# Mutating a nanobody against sirohydrochlorin cobaltochelatase

The target is sirohydrochlorin cobaltochelatase from Planctomycetaceae.

Target sequence: MSVAVLLIAHGSRRNAANHDLVLLADEIRRIGRYAIIEVSYLELTEPTIDQGGRSCVAAGATEVLMMPYFLSAGVHVVEDLQKHRRQLTEEFPNTQFQLCPPLGLHPLMAEIVLARLEEGQQAAVE

Starting nanobody, numbered sequentially along the chain: QVQLQESGGGLVQAGGSLRLSCAASGSISGFNVMGWYRQAPGKQRELLASIIRSLPPYYADSVKDRFTISRDNAKNTVYLQINSLKPEDTAVYYCNSFEISLYTPGDDYWGQGTQVTVSS

Folding the sequences together gives this model.
């Protein structure tokens, strides 16, 4: 019995932009609350969401939490993510796939913004 | 450079309690993860509890009703209260700390461990 995290970014042709998700996955893995952590991209690069979902199941997951690494998701993006969730559920009927809300309006986002503002002010002190 | 030292382990009868301490001797950046792990012989090390920033403490399902993690920032010390102990809790208990850093290789700090042995 194991819960996996499938991180999902939009994807970019620029590898540097895609690398941020890998760094985040490594830190979440170090925290150690989830044994299976995979990265995936909605478009433009691999692994795709379906590839990432299959990797979670291959690693032994019985539940997969699909976590969109987006500040917000428009209607079309939400529909695309739900389509992938349904397709993975049909392919793996013994595995639960759950779509998490994007980062968006989580209360901790205000703390993140304040921290970034402080960093900006510290750089200006020089 | 952070050094961690666990204490408070020992031999205890089933149903008993111990309080484990983890004292940190160096500077820790403000957003460290502090955690307790255990490892029994022949088993993988498992995360028991952790504190991250302002989030509620985390507990593994196996211990969440018996173990309590707490932090004393003035003493730079993390505690694990372990109650209602069972023979299967017998293990070496480790404290761990690290700074979350996305662009720099992470520095993990581990103590040497404290043995907890629970007799039936």
């Amino acid at each position: 019995m194991s819960v996996a995290v499938l991180l999902i970014a939009h994807g970019s042709r620029r590898n540097a932009a895609n690398h941020d998700l890998v760094l985040l996955a490594d830190e979440i893995r170090r925290i150690g609350r989830y044994a299976i952590i995979e990265v995936s991209y909605l478009e433009l690069t691999e692994p795709t969401i379906d590839q990432g979902g299959r990797s979670c199941v291959a690693a032994g997951a019985t539940e997969v939490l699909m976590m969109p690494y987006f500040l917000s998701a428009g209607v079309h993006v939400v529909e695309d993510l739900q389509k992938h969730r349904r397709q993975l559920t049909e392919e793996f009927p013994n595995t639960q796939f759950q779509l998490c809300p994007p980062l968006g309006l989580h209360p901790l986002m205000a703390e993140i913004v304040l921290a970034r503002l402080e960093e900006g002010q510290q750089a200006a002190v020089e | 450079q952070v050094q961690l030292q666990e204490s408070g382990g020992g031999l205890v009868q089933a149903g008993g309690s111990l309080r484990l301490s983890c004292a940190a001797s160096g500077s820790i950046s403000g957003f460290n993860v502090m955690g307790w792990y255990r490892q029994a012989p022949g088993k993988q090390r498992e995360l028991l509890a952790s504190i991250i920033r302002s989030l509620p403490p985390y507990y593994a399902d196996s211990v969440k009703d018996r173990f309590t993690i707490s932090r004393d920032n003035a003493k730079n010390t993390v505690y694990l209260q372990i109650n209602s102990l069972k023979p299967e809790d017998t293990a070496v208990y480790y404290c761990n700390s690290f700074e979350i850093s996305l662009y720099t290789p992470g520095d993990d700090y581990w103590g040497q461990g404290t043995q907890v042995t629970v007799s039936s």

Nothing here was measured: the structures are computed, and every effect on binding reflects how a structure prediction model judged the interface.

## F98Y and L102I

This pair of CDR3 mutations made a poorer predicted binder. F98 had rested against the target's R30 and I31, and L102 against its L23, L24 and E27. The variant had no reliable pose, so its contacts cannot explain the setback.

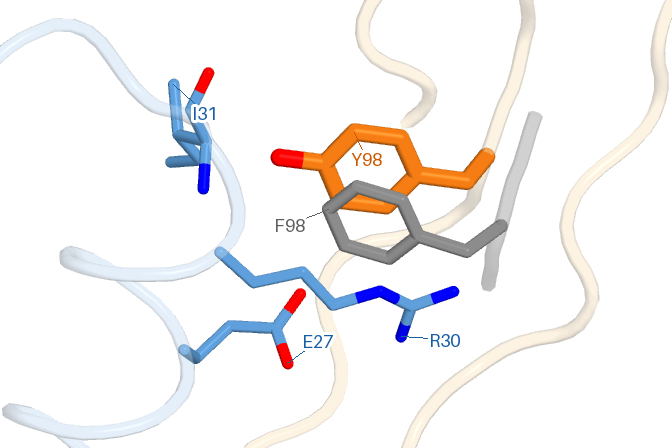
F98Y beside target E27, R30 and I31, with the old side chain in gray, the new one in orange and the target's residues in blue. These views use one predicted model apiece and draw its polar contacts as dashes; the description keeps to bonds found in a majority of the models.

## R53Y and L55I

With R53Y and L55I in CDR2, the nanobody came out behind in the prediction. R53 had formed a salt bridge with target E111, while L55 only grazed target L108. Losing the positive charge is a plausible cause, but the mutations came together and the new pose was too uncertain to read.

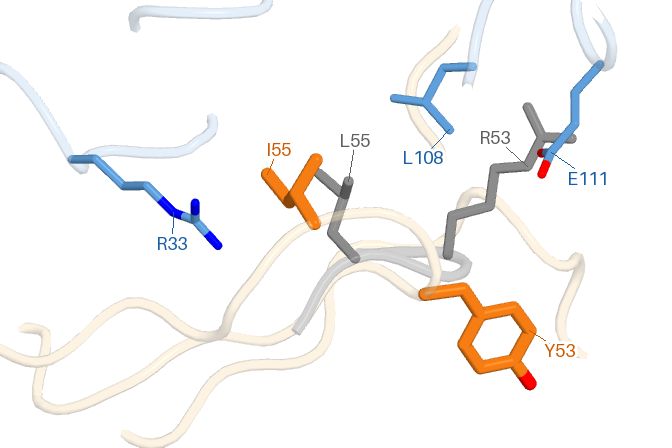
R53Y and L55I with target R33, L108 and E111.

## Y103P and D107P

Two prolines in CDR3 gave a far better predicted binder, which became the working design. Y103 had hydrogen-bonded to target D20 and packed against target L23, whereas P103 merely brushed L23. Position 107 stayed in faint contact with target R30.

These contacts don't explain the gain. Proline restricts the backbone, so the pair may have steadied the loop in a shape that suits the target.

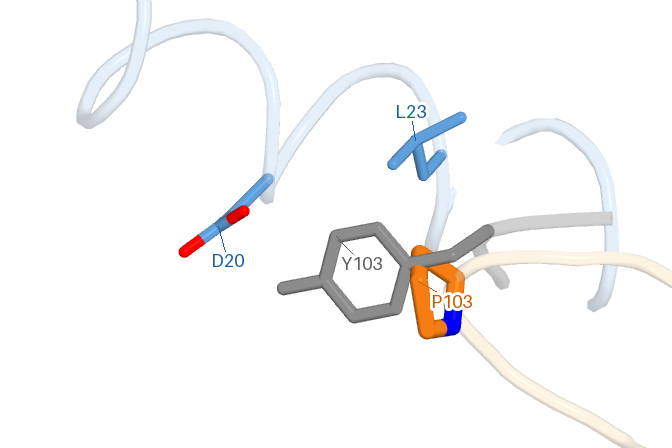
Y103P near target D20 and L23.

## F98L

F98L came out ahead in the prediction and was carried forward. Like the phenylalanine, the CDR3 leucine packed against target R30 and I31. Since the partners were unchanged, the smaller, nonpolar side chain may simply have fitted this stretch of helix more comfortably than a ring.

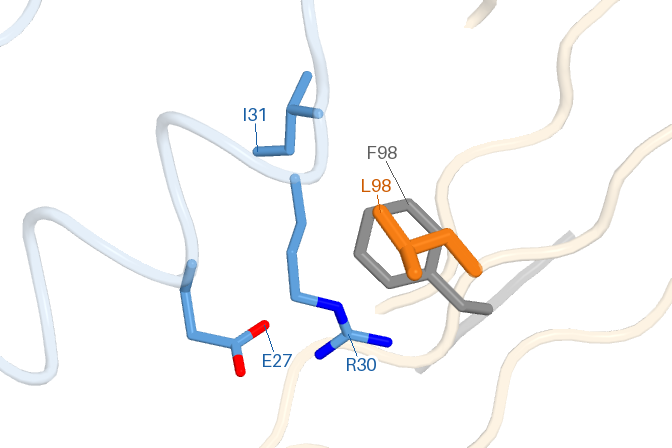
F98L with target E27, R30 and I31.

## L98Y and G106S

Combining L98Y and G106S in CDR3 produced a poorer predicted binder. Y98 kept target R30 but lost target I31, as did the nanobody's V33 and I100. The salt bridge from nanobody R53 to target E111 also disappeared. S106 preserved glycine's backbone hydrogen bond to target R30, so suspicion fell more on the bulky tyrosine.

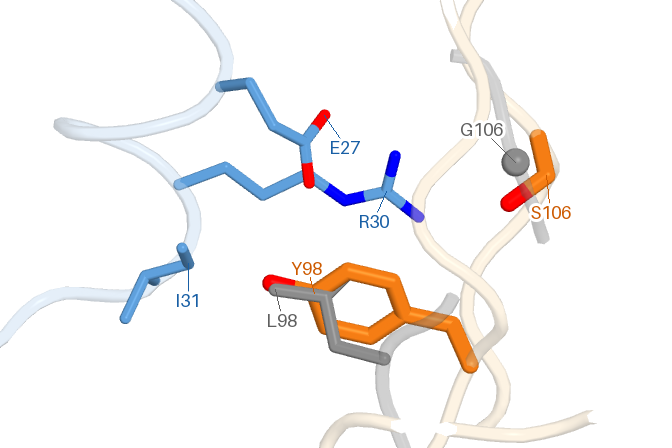
L98Y and G106S alongside target E27, R30 and I31.

## I52W and Y58Q

The CDR2 mutations I52W and Y58Q left the variant behind in the prediction. I52 had contacted target I31 and R33, but tryptophan reached only I31. Q58 still lay against target R33 and added a hydrogen bond to its backbone.

The nanobody's L55 and P56 also picked up target R33, and its P105 met target E27. However, nanobody S50 lost its hydrogen bonds to R33, and L98 slipped off I31. The new contacts apparently did not make up for the old.

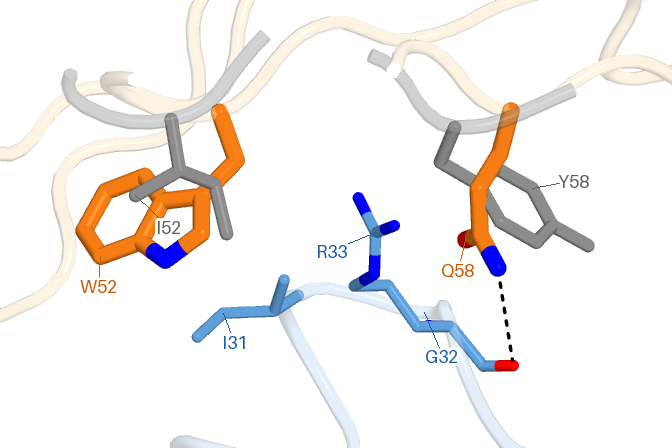
I52W and Y58Q around target I31, G32 and R33.

## G30R and S50N

G30R in CDR1 and S50N in CDR2 yielded a better predicted binder, and both joined the working design. Nanobody position 30 had no lasting target contact before or after. S50 had hydrogen-bonded only to target R33, whereas N50 bonded to both R33 and the backbone of target I31.

Asparagine's longer amide can donate and accept hydrogen bonds, which suits a spot where a helix gives way to a loop. That makes it the likelier contributor, though neither mutation was tested alone.

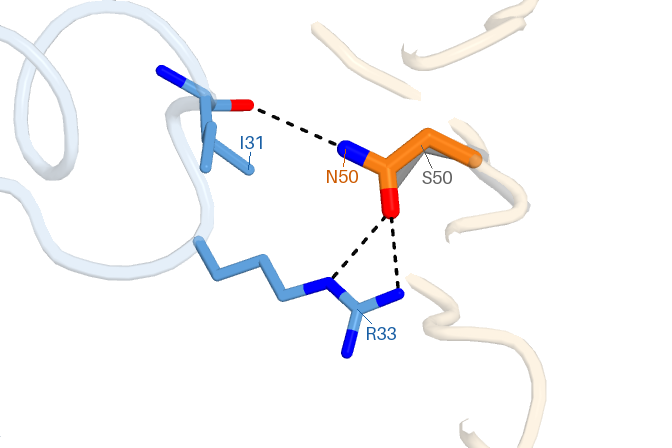
S50N with target I31 and R33.

## L98Y

On its own, L98Y came out behind in the prediction. Tyrosine retained both of leucine's partners, target R30 and I31, but the nanobody's V33 in CDR1 lost touch with I31. The larger ring may have crowded this small hydrophobic cluster.

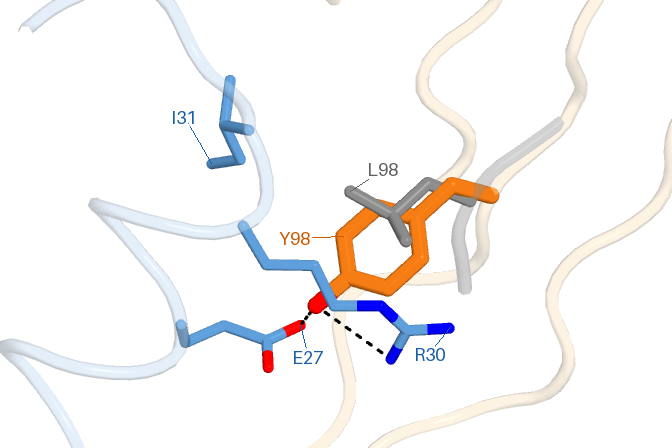
L98Y next to target E27, R30 and I31.

## I52L and P103Y

Pairing I52L in CDR2 with a return to tyrosine at CDR3 position 103 gave a poorer predicted binder. L52 lost target I31 and only skimmed target R33. Y103 lightly touched target D20 and L23 without recovering its original hydrogen bond.

Nanobody S54 gained target L108, while nanobody L102 came away from target L23. That loss fits the idea that P103 helped position its neighbor, although I52L may have contributed.

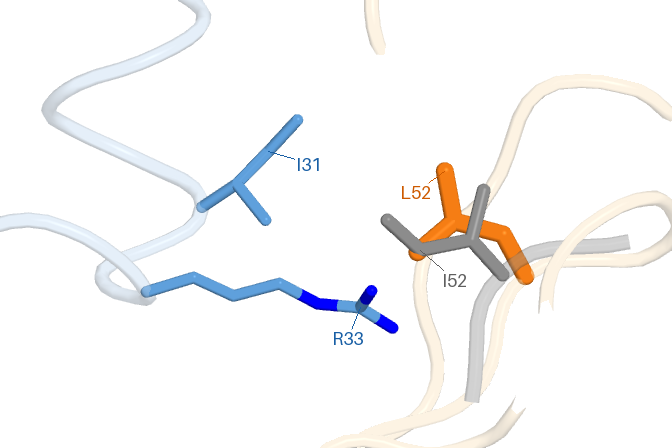
I52L beside target I31 and R33.

## G106S

G106S alone left predicted binding about level, and the working design kept its glycine. The hydrogen bond to target R30 survived, as it can when the backbone rather than the side chain supplies it. Nanobody I52 lost contact with target I31 at no evident cost.

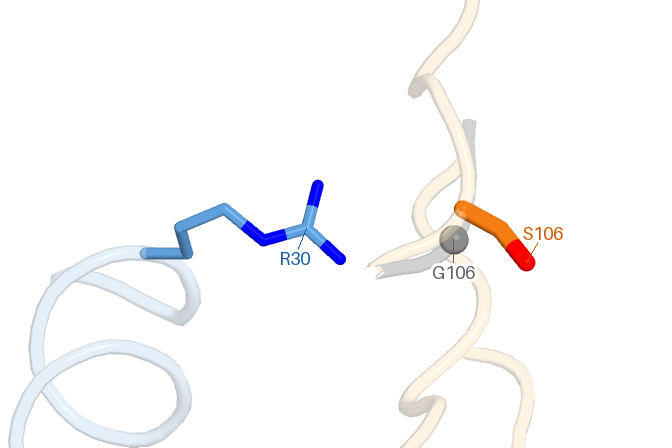
G106S with target R30.

## I100V

Trimming CDR3's I100 to valine made little difference to the prediction and was not kept. V100 still packed against target I31 and also met target E27, while nanobody S54 gained target L108. Either branched, nonpolar side chain seemed adequate here.

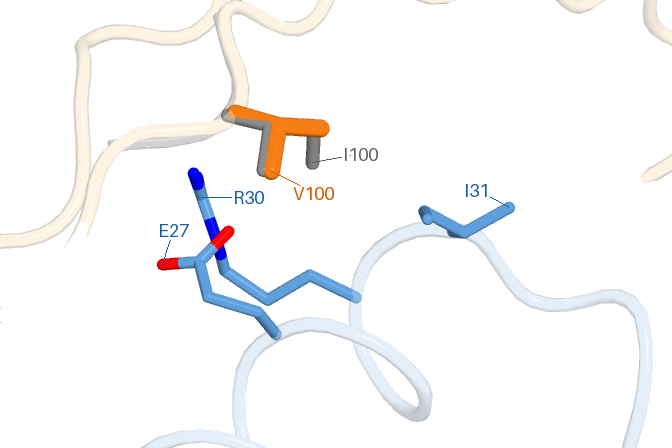
I100V among target E27, R30 and I31.

## Y58F and G106S

The variant carrying Y58F and G106S roughly tied with the working design in the prediction, so neither was adopted. F58 lay against target R33 as tyrosine had, suggesting the hydroxyl was dispensable. S106 again maintained the backbone bond to target R30.

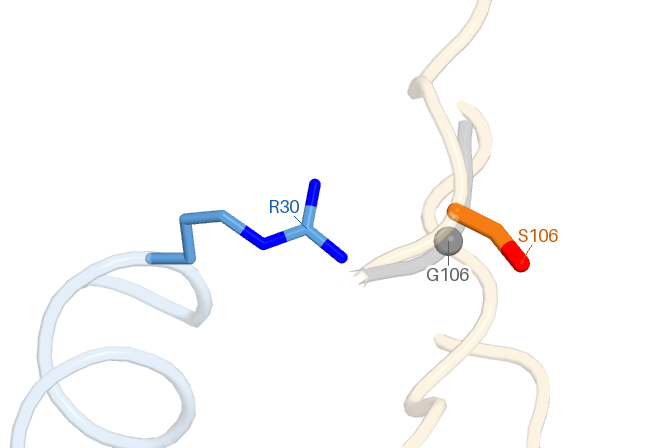
G106S near target R30.

## I52L and Y58F

Together, I52L and Y58F were neither ahead nor behind in the prediction, and the working design stood. F58 held on to target R33. L52 gave up target I31 and just grazed R33, while nanobody S54 gained target L108. Since I52L was tolerated here, P103Y looks the likelier cause of their earlier joint setback.

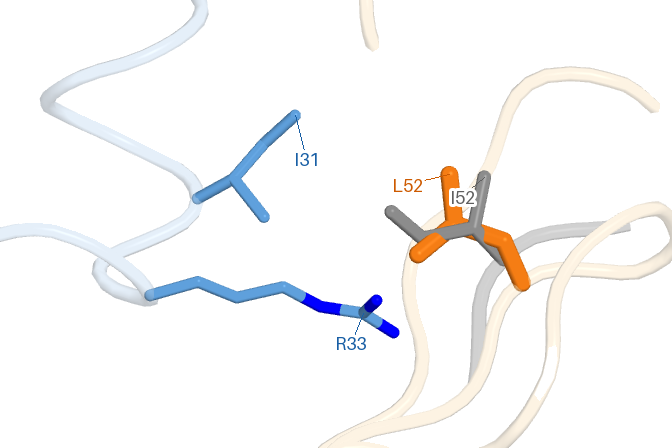
I52L with target I31 and R33.

## L102F

L102F was about as good a predicted binder as the working design, which retained leucine. The CDR3 ring covered the same target residues, L23, L24 and E27, and nanobody S54 again reached target L108. This largely nonpolar patch of helix seemed to accept extra bulk without rewarding it.

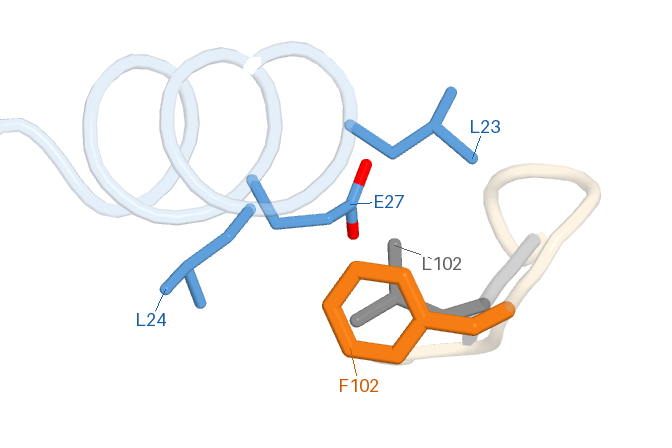
L102F against target L23, L24 and E27.

## I52L and L98Y

I52L combined with L98Y fell behind in the prediction. This time L52 kept target I31 and lost target R33. Y98 packed against target R30 and I31 and even hydrogen-bonded to the I31 backbone, while nanobody S54 gained target L108. Yet nanobody V33 again lost I31, as with L98Y alone, pointing to tyrosine as the probable problem.

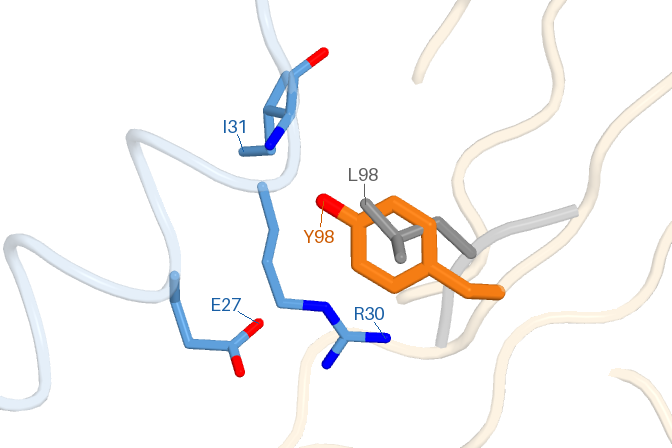
L98Y beside target E27, R30 and I31.

## Y58I and P105I

Isoleucines at CDR2 position 58 and CDR3 position 105 made a far poorer predicted binder. I58 still contacted target R33, and I105 packed against target R30, where proline had only brushed E27 and R30. Nanobody I52 lost target I31, but that had been tolerated before.

The contacts don't account for so large a drop. Removing the aromatic ring beside an arginine, loosening the loop, or both could be responsible.

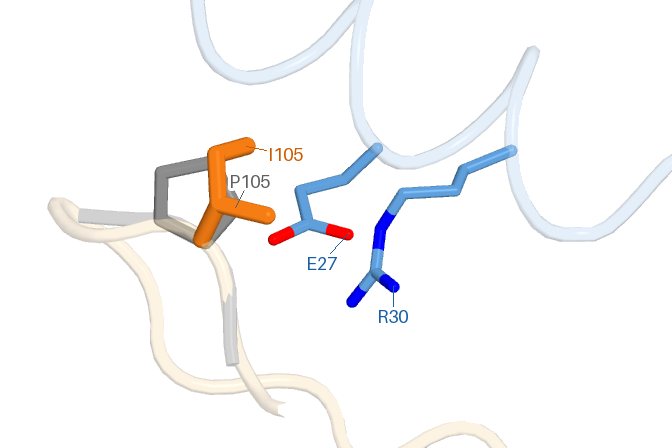
P105I with target E27 and R30.

## What this target wants from a binder

The best design carried G30R, S50N, F98L, Y103P and D107P. It was a far better predicted binder than the starting nanobody, with a confidently modelled interface.

Final sequence: QVQLQESGGGLVQAGGSLRLSCAASGSISRFNVMGWYRQAPGKQRELLANIIRSLPPYYADSVKDRFTISRDNAKNTVYLQINSLKPEDTAVYYCNSLEISLPTPGPDYWGQGTQVTVSS

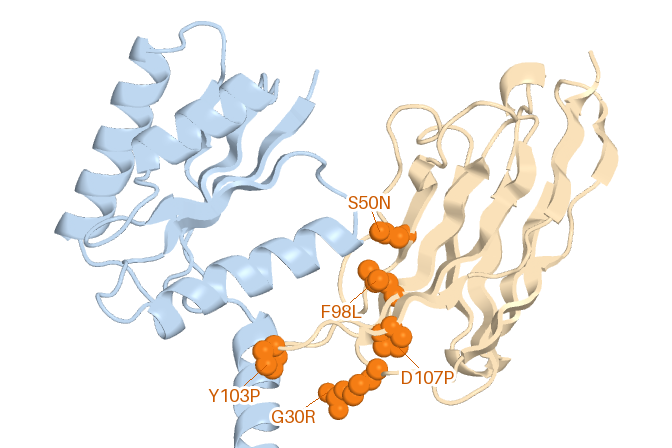
The final complex, with the target in pale blue, the nanobody in pale orange and the side chains that differ from the start as orange spheres.

The predictions favor compact nonpolar side chains around target I31, supplied by the nanobody's V33, I52, L98 and I100. Leucine beat both aromatic residues at 98, while valine also served at 100. At 102, leucine or phenylalanine covered target L23, L24 and E27.

At the neighboring target loop, the favored arrangement has nanobody N50 hydrogen-bonding to target R33 and the I31 backbone, an aromatic residue at 58 against R33, and framework L47 against target G32. Nanobody R53 supplies a positive partner for target E111. In CDR3, the predictions favor the proline pair at 103 and 107, with glycine or serine at 106 offering a backbone bond to target R30.

The clearest thing to avoid is tyrosine at 98, since every variant that introduced it was a poorer predicted binder. Tryptophan at 52, nonaromatic residues at 58, and replacing R53, P103 or P105 also look risky, though each was tested only alongside another mutation.